Interviewer: The target is a GAF domain-containing protein from Colwelliaceae, possibly just one domain of it: MEILSSLSVYLSNPRTSLNKKLLKICTTIKAAIPECDRVSIWLFCSDYSEMLTLMCVDEKGQQSIGEHLIASDYKDYFIHIIENEFLVASDARENEISKCFNNGYFKAHDIRSLLDITFKKDFIPLGIICCERTGDTTEWQPEDIKILKSISVKASLFISDNVSDTYASKSKEGIIKLLNS

The starting binder is an antibody Fv, numbered sequentially along each chain: VH: DVQLQESGPSLVKPSQTLSLTCSVTGDSKSSPFWSWIRKFPGNRLEYMGYVLGNLLERYNPSLKSRISITRDTSKNQYYLDLNSVTTEDTATYYCANNPYRYWGQGTLVTVSA VL: DIVLTQSPATLSVTPGNSVSLSCRASQSVGKDLHWYQQKSHESPRLLIKFASTLESGIPSRFSGSGSGTDFTLSINSVETEDFGMYFCQQLSLRSMTFGGGTKLEIK

Folding the sequences together gives this model.
Amino acid sequence: MEILSSLSVYLSNPRTSLNKKLLKICTTIKAAIPECDRVSIWLFCSDYSEMLTLMCVDEKGQQSIGEHLIASDYKDYFIHIIENEFLVASDARENEISKCFNNGYFKAHDIRSLLDITFKKDFIPLGIICCERTGDTTEWQPEDIKILKSISVKASLFISDNVSDTYASKSKEGIIKLLNS
Amino acid sequence: DVQLQESGPSLVKPSQTLSLTCSVTGDSKSSPFWSWIRKFPGNRLEYMGYVLGNLLERYNPSLKSRISITRDTSKNQYYLDLNSVTTEDTATYYCANNPYRYWGQGTLVTVSA
Amino acid sequence: DIVLTQSPATLSVTPGNSVSLSCRASQSVGKDLHWYQQKSHESPRLLIKFASTLESGIPSRFSGSGSGTDFTLSINSVETEDFGMYFCQQLSLRSMTFGGGTKLEIK
């Protein structure tokens, strides 16, 4: 409750940049879910052929944007997350839905556990929030799932108000422009 | 705003394929979510299926072997094909977008010999 | 499959009175329940999304409530333009179903 109130106040401050607000969402999730050490927010392109990182805070606290994940490379995951809106993969490399990432995305970032939620504007999937554990697996607990869902409600309202459907076909350059405004 | 218009035959013989077109005009940013719905005599609505972008298509299981929804993005058109129709397929057919916020006007299709 | 049962099948009302229409789901749908109006010779119109959220442009005399399996559409002070069919719909990318409808008619 205090985490959600603090986040809502921070997101409503008109003097705080979009970049800082997205960072605050990621660091809030990292703080609320102790075993999560990497958080990323992704946006789908308009035809759902790919998604791009809107903001990522890695295990060292470093920010990044604009990583591409192509749906044809990770089809089982894209279909699942869009249809089911949630994935709990404590052993992500053995999970039937997420193991498609093993030789690419998971290897590149040493990801072992995945806890993901889709966010929407009305009926339309806009993107996902990914909570990840690097290095070793963790067993996601019910309280981790509950707090992620609660934070995601606040985050999705903010993102949908500040990122229109016209940005669904985003490029790295478009995301950089958005974040610098 | 998005505007949708169904077109196609008003009369189809049993065992033939019913083919309908949904033409889309208006607002520059179409939702990727496209569906077909039909209303039977007696006012019962039935969801038929949808497509989502280039990724996903889902059909009502009762229609799965008979139905196909396809698109031509260059023409802003979506298509319904329903194979092997019977008189029980007589209905008003609607296309819808976002996913059910915008509806076409509907087109009555009668299946009779 | 999820079955949506609407009741009553027909509801007769004098304009100015208030009514409530019921939709019951065979299993929990959370808040993924939506209400539509369809007048004679018109396409369906979205009234209420996510059980209780009024769609833009819909008069405030319409309201929705409920979650899980039991849902209600309420119309405060029915007007003559409100007569027609009302449908509930469960909508998710995995399952989409409509209720059988309630006909609202003049008493």

Where do they meet?

Designer: The target offers a hydrophobic surface, including Tyr48, Phe78, Ile79, Ile82, Phe123 and Ile124, with acidic Asp47, Glu83 and Asp122 alongside. The structures and changes in binding described here are all predictions, with no measurement behind them.

Interviewer: Light-chain Leu93 rests against the target's Ile82 and Glu83. What does glycine in its place do to the strength of the complex?

Designer: It is predicted to weaken it greatly. Glycine only grazes Glu83 and Asn84, heavy-chain Leu55 leaves Phe78, and light-chain Arg94 loses its hydrogen bond to Asn84. Removing the side chain probably leaves a gap and loosens the loop.

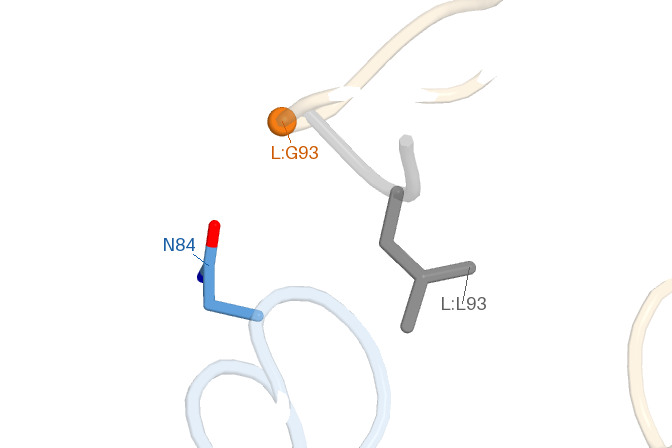
Glycine in place of light-chain Leu93 near Asn84, with the old side chain gray, the new residue orange and the target's residues blue. In every panel, a dashed line is a polar contact in that particular model; the text follows the consensus of the predictions, so the two can differ.

Interviewer: Heavy-chain Phe33 touches the target's Ile124, while light-chain Ser92 has no lasting contact. If they become leucine and asparagine respectively, which way would binding move?

Designer: Upward, in the prediction, and this variant becomes the running best. Leu33 keeps the Ile124 contact and Asn92 still has no steady partner. Light-chain Leu93 gains Pro125, and light-chain Arg94 hydrogen-bonds to the backbone of Glu83. The loops may settle more snugly, but neither replacement can be credited alone.

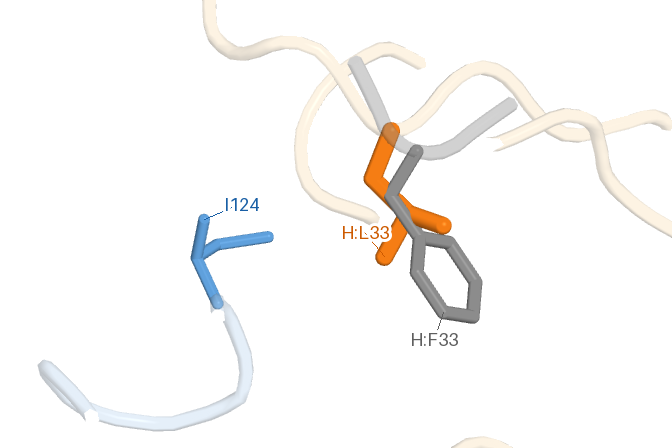
Leucine in place of heavy-chain Phe33, beside the target's Ile124.

Interviewer: Heavy-chain Gly53 skims the target's Ser46, Asp47 and Tyr48, and light-chain Leu93 now lies on Pro125. Should I order a variant with tryptophan at the first and isoleucine at the second?

Designer: Expect much worse binding than the running best. No reliable pose emerges. Tryptophan may be too bulky there, or isoleucine's branching may fit poorly; the two effects can't be separated.

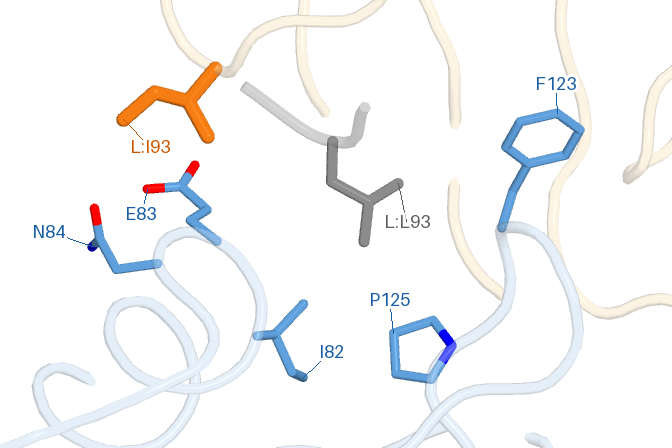
Isoleucine in place of light-chain Leu93, with the target's Ile82, Glu83, Asn84, Phe123 and Pro125.

Interviewer: Heavy-chain Leu52 contacts the target's Tyr48, and light-chain Phe50 contacts Asp122 and Phe123. Does valine in place of Leu52, with histidine in place of Phe50, cost us anything?

Designer: Yes, a great deal of predicted binding. The complex can't be placed with confidence. Valine is shorter and histidine more polar, so either could undermine hydrophobic packing.

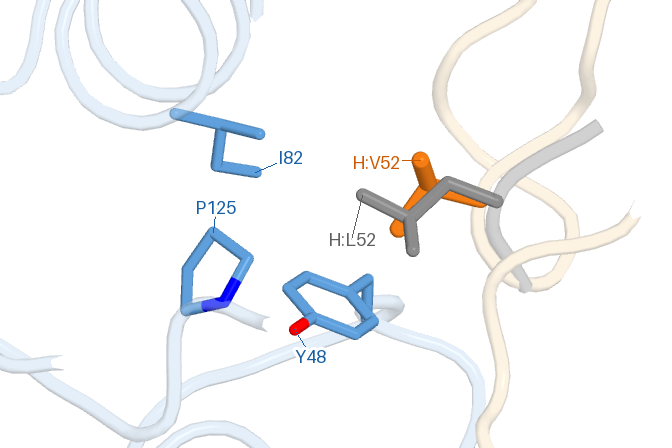
Valine in place of heavy-chain Leu52, near the target's Tyr48, Ile82 and Pro125.

Interviewer: What does alanine alone in place of light-chain Phe50, against that same Asp122 and Phe123, do to the complex?

Designer: Nothing notable to its computed strength. Alanine gives up Asp122 but still touches Phe123, which light-chain Asp32 now also reaches. The ring appears dispensable, though the running best keeps it.

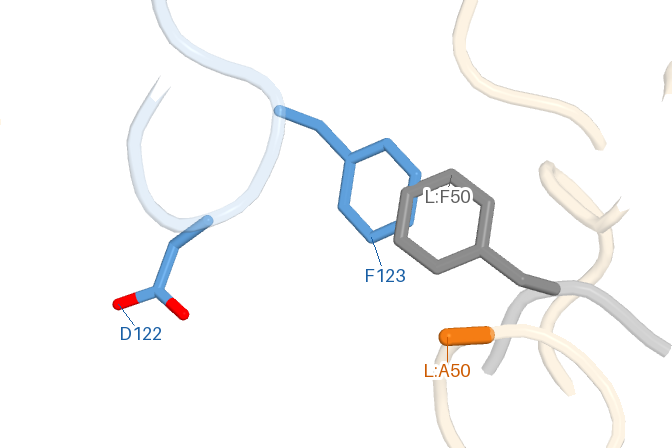
Alanine in place of light-chain Phe50, beside the target's Asp122 and Phe123.

Interviewer: Suppose we put aspartate in place of heavy-chain Gly53, at the fringe of the target's Asp47, and tyrosine in place of heavy-chain Leu56, which touches Ile79 and Glu83. Where would binding go?

Designer: Sharply down, by the prediction. Asp53 presses on Asp47, while Tyr56 keeps Ile79 and hydrogen-bonds to Glu83. Heavy-chain Leu55 gains a backbone hydrogen bond to Lys75 but leaves Tyr48. Heavy-chain Pro32 loses Ile124, and heavy-chain Asn54 loses its backbone bond with Asp47. Repulsion between the aspartates may displace the loop, though the larger tyrosine could too.

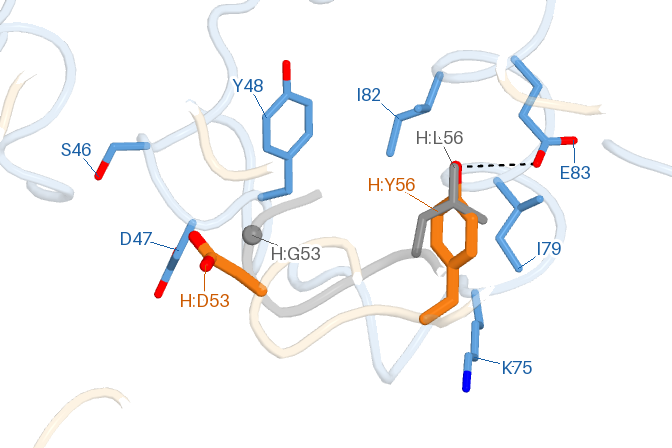
Tyrosine in place of heavy-chain Leu56 and aspartate in place of heavy-chain Gly53, with target residues including Asp47, Tyr48, Lys75, Ile79 and Glu83.

Interviewer: Heavy-chain Asn54 hydrogen-bonds to the target's Asp47, both backbone to backbone and through a second bond. Is a glutamate variant better or worse than the running best?

Designer: Neither; predicted binding is about the same. Glutamate loses the second bond but lies against Asp47 and preserves the backbone one. That bond needs no particular side chain, which may explain the tolerance.

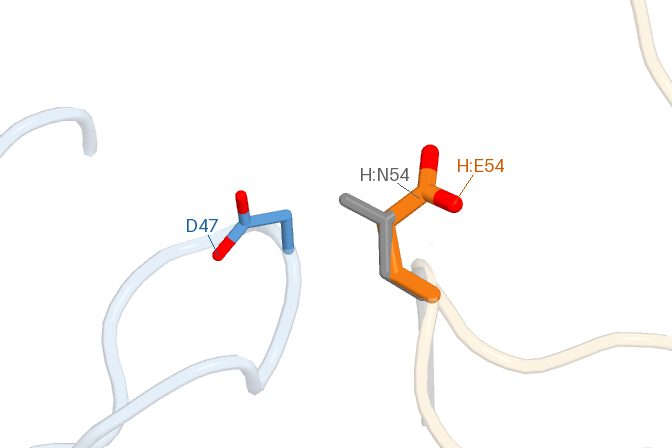
Glutamate in place of heavy-chain Asn54, beside the target's Asp47.

Interviewer: Heavy-chain Ser31 touches the target's Ile124. Is there a cost to glycine there?

Designer: No, computed binding holds. Glycine has no steady contact, so serine's touch probably contributes little.

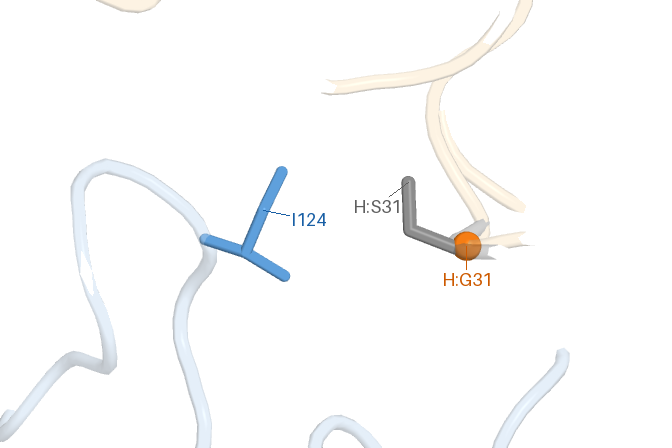
Glycine in place of heavy-chain Ser31, near the target's Ile124.

Interviewer: Heavy-chain Leu52 sits on the target's Tyr48, and light-chain Arg94 lies along Glu83, bonding to its backbone. What do valine in place of Leu52 and lysine in place of Arg94 do together?

Designer: They weaken the modelled complex severely. Valine still touches Tyr48, and lysine trades Glu83 for a hydrogen bond to Asn84. Heavy-chain Asn54 loses its backbone bond with Asp47, and light-chain Leu93 comes off Pro125. Both variants carrying Val52 fare badly, which casts suspicion on it without isolating it.

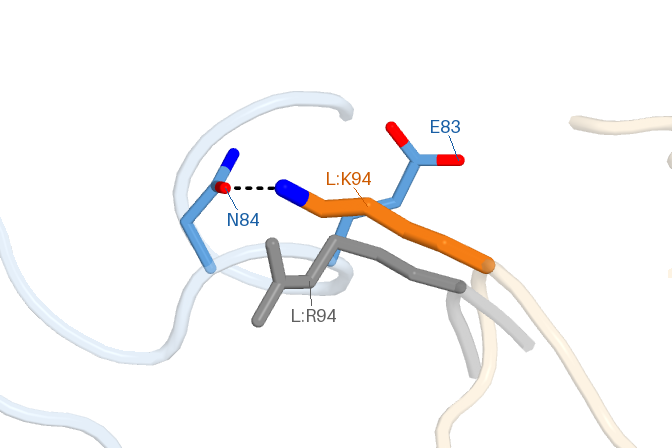
Lysine in place of light-chain Arg94, beside the target's Glu83 and Asn84.

Interviewer: Heavy-chain Arg58 forms a salt bridge with the target's Glu83. If the running best acquires leucine there, which way does binding move?

Designer: Downward, the prediction says. Leucine makes no lasting contact, and a new one between heavy-chain Ser31 and Tyr167 doesn't compensate. The lost charge pair is the likely cause.

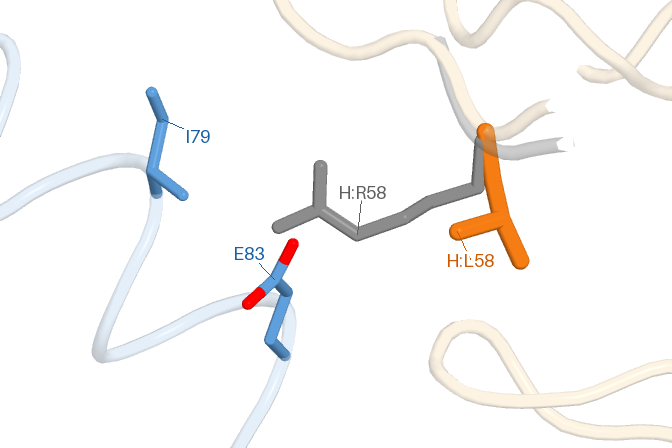
Leucine in place of heavy-chain Arg58, near the target's Ile79 and Glu83.

Interviewer: Back to heavy-chain Ser31, against the target's Ile124. Would a phenylalanine variant bind better or worse?

Designer: About the same, as computed. The ring finds no steady partner. With glycine also tolerated, this looks like a peripheral position.

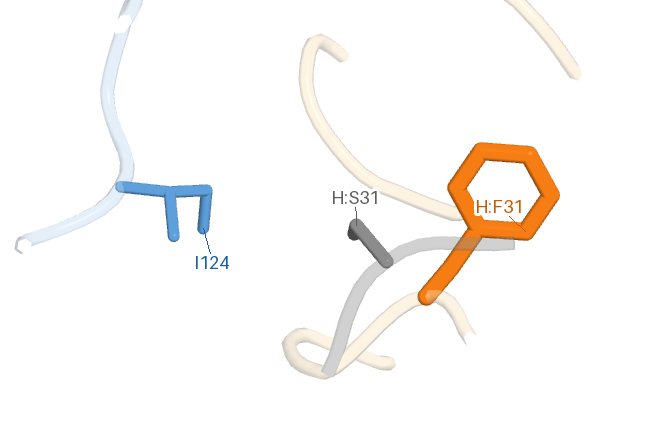
Phenylalanine in place of heavy-chain Ser31, near the target's Ile124.

Interviewer: Heavy-chain Ser31 and Leu33 both touch the target's Ile124. Do we lose anything with lysine in place of Ser31 and proline in place of Leu33?

Designer: Yes, predicted binding falls steeply, and no trustworthy pose remains. Proline restricts the backbone and removes a hydrogen-bond donor, so it may distort the loop. Position 31 has been forgiving, but lysine's charge can't be ruled out.

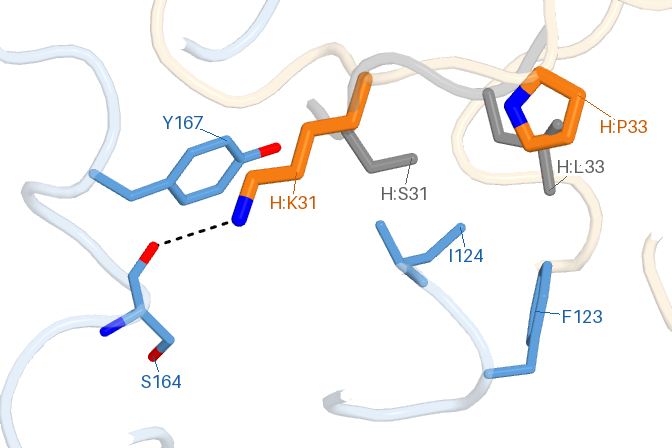
Lysine in place of heavy-chain Ser31 and proline in place of heavy-chain Leu33, with the target's Phe123, Ile124, Ser164 and Tyr167.

Interviewer: Heavy-chain Leu55 nestles against the target's Tyr48 and Phe78. What does isoleucine there do to the strength of the complex?

Designer: It strengthens it in the prediction, and this becomes the running best. Isoleucine keeps both aromatic partners and adds Ile79 and Ile82. Heavy-chain Ser31 also gains Tyr167, and light-chain Leu93 gains Phe123. The size is unchanged, so branching nearer the backbone probably suits this hydrophobic patch better.

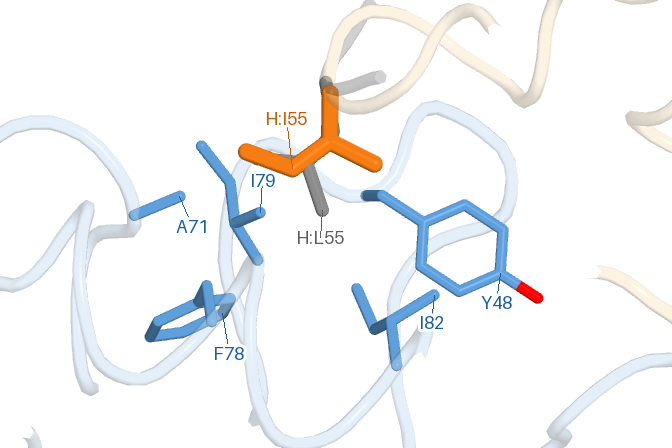
Isoleucine in place of heavy-chain Leu55, among the target's Tyr48, Ala71, Phe78, Ile79 and Ile82.

Interviewer: Light-chain Gly30 has no steady contact, and light-chain Arg94 rests on the target's Glu83. With glutamate in place of Gly30 and lysine in place of Arg94, where would binding go?

Designer: Probably nowhere; the prediction stays flat. Glu30 has no regular partner either, and lysine exchanges Glu83 for a hydrogen bond to Asn84, perhaps an even trade.

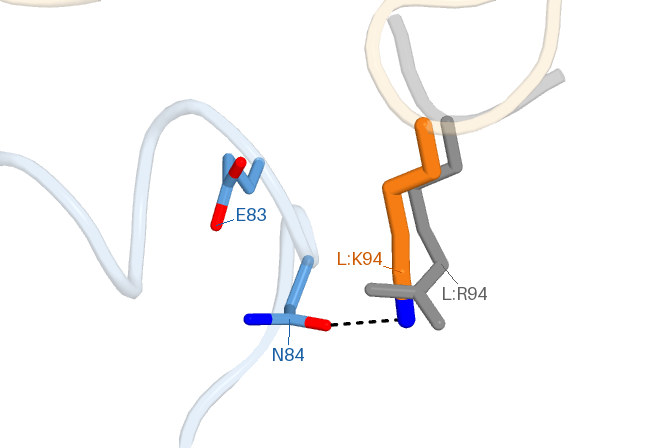
Lysine in place of light-chain Arg94, with the target's Glu83 and Asn84.

Interviewer: Now take phenylalanine in place of light-chain Arg94, against the target's Glu83. Better or worse than the running best?

Designer: Far worse in predicted binding, with no dependable pose. A rigid, uncharged ring can't hydrogen-bond as arginine does, and presumably suits this polar spot poorly.

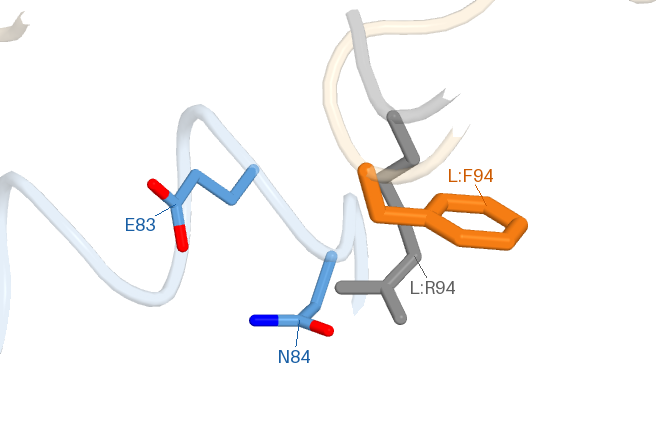
Phenylalanine in place of light-chain Arg94, near the target's Glu83 and Asn84.

Interviewer: And does lysine by itself in place of light-chain Arg94, at that same Glu83 contact, cost anything?

Designer: No, modelled binding holds, and the running best retains arginine. Lysine lies on Glu83 and hydrogen-bonds to Asn84, so a flexible, positive side chain seems sufficient. This points further toward heavy-chain Val52 as the trouble in their earlier pairing, although the background has since changed.

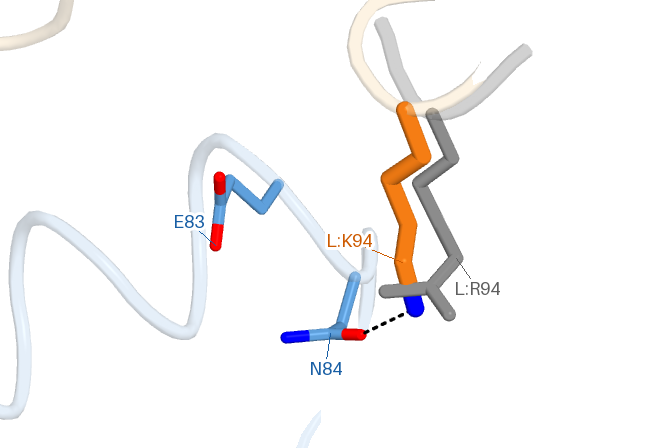
Lysine as the sole replacement for light-chain Arg94, beside the target's Glu83 and Asn84.

Interviewer: Heavy-chain Pro32 touches the target's Tyr48, Ile124 and Tyr167, and heavy-chain Leu52 also touches Tyr48. What do aspartate in place of Pro32 and arginine in place of Leu52 do?

Designer: They greatly weaken the predicted complex, leaving its pose uncertain. Both put a charge against largely hydrophobic surface, where shedding water is costly, so either could be responsible.

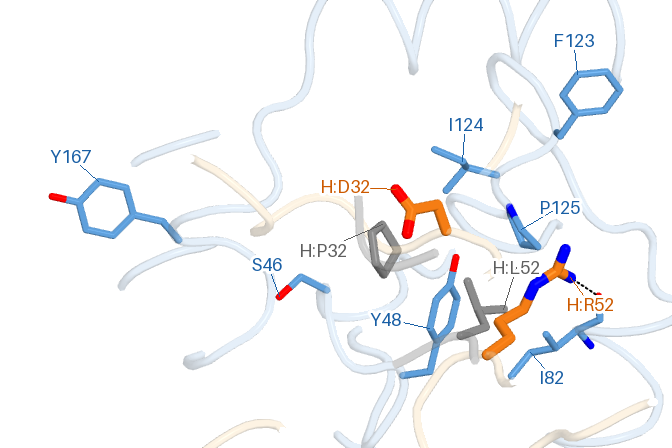
Arginine in place of heavy-chain Leu52 and aspartate in place of heavy-chain Pro32, with target residues including Tyr48, Ile82, Ile124 and Tyr167.

Interviewer: Which design comes out best overall?

Designer: The one carrying heavy-chain Leu33 and Ile55 with light-chain Asn92. It is predicted to bind far better than the start, with moderate confidence in its interface. Its sequence is: VH: DVQLQESGPSLVKPSQTLSLTCSVTGDSKSSPLWSWIRKFPGNRLEYMGYVLGNILERYNPSLKSRISITRDTSKNQYYLDLNSVTTEDTATYYCANNPYRYWGQGTLVTVSA VL: DIVLTQSPATLSVTPGNSVSLSCRASQSVGKDLHWYQQKSHESPRLLIKFASTLESGIPSRFSGSGSGTDFTLSINSVETEDFGMYFCQQLNLRSMTFGGGTKLEIK

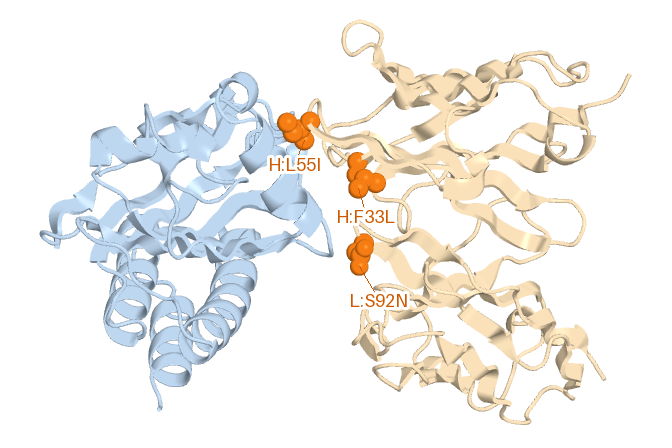
The whole final complex, with the target pale blue, the binder pale orange and the side chains that differ from the start as orange spheres.

Interviewer: So what does this target want from a binder?

Designer: The predictions favor well-fitted hydrophobic side chains bordered by positive charge. Heavy-chain Ile55 covers the target's Tyr48, Phe78, Ile79 and Ile82, and light-chain Leu93 spans Ile82, Phe123 and Pro125. Heavy-chain Pro32, Leu33 and Leu52 extend the packing over Tyr48 and Ile124, though their evidence comes from paired replacements.

At the target's Glu83 and Asn84, they favor arginine at heavy-chain 58 and arginine or lysine at light-chain 94. Heavy-chain Arg101 and light-chain Lys49 form salt bridges with Asp122, but no variant tests them. Heavy-chain 31 and 54 and light-chain 50 tolerate some change without gain.

The predictions argue against glycine at light-chain 93 and against hydrophobic replacements for heavy-chain Arg58 or light-chain Arg94. Less certainly, they warn against shortening heavy-chain Leu52, enlarging heavy-chain Gly53, putting proline at heavy-chain 33, or placing charges against the hydrophobic surface.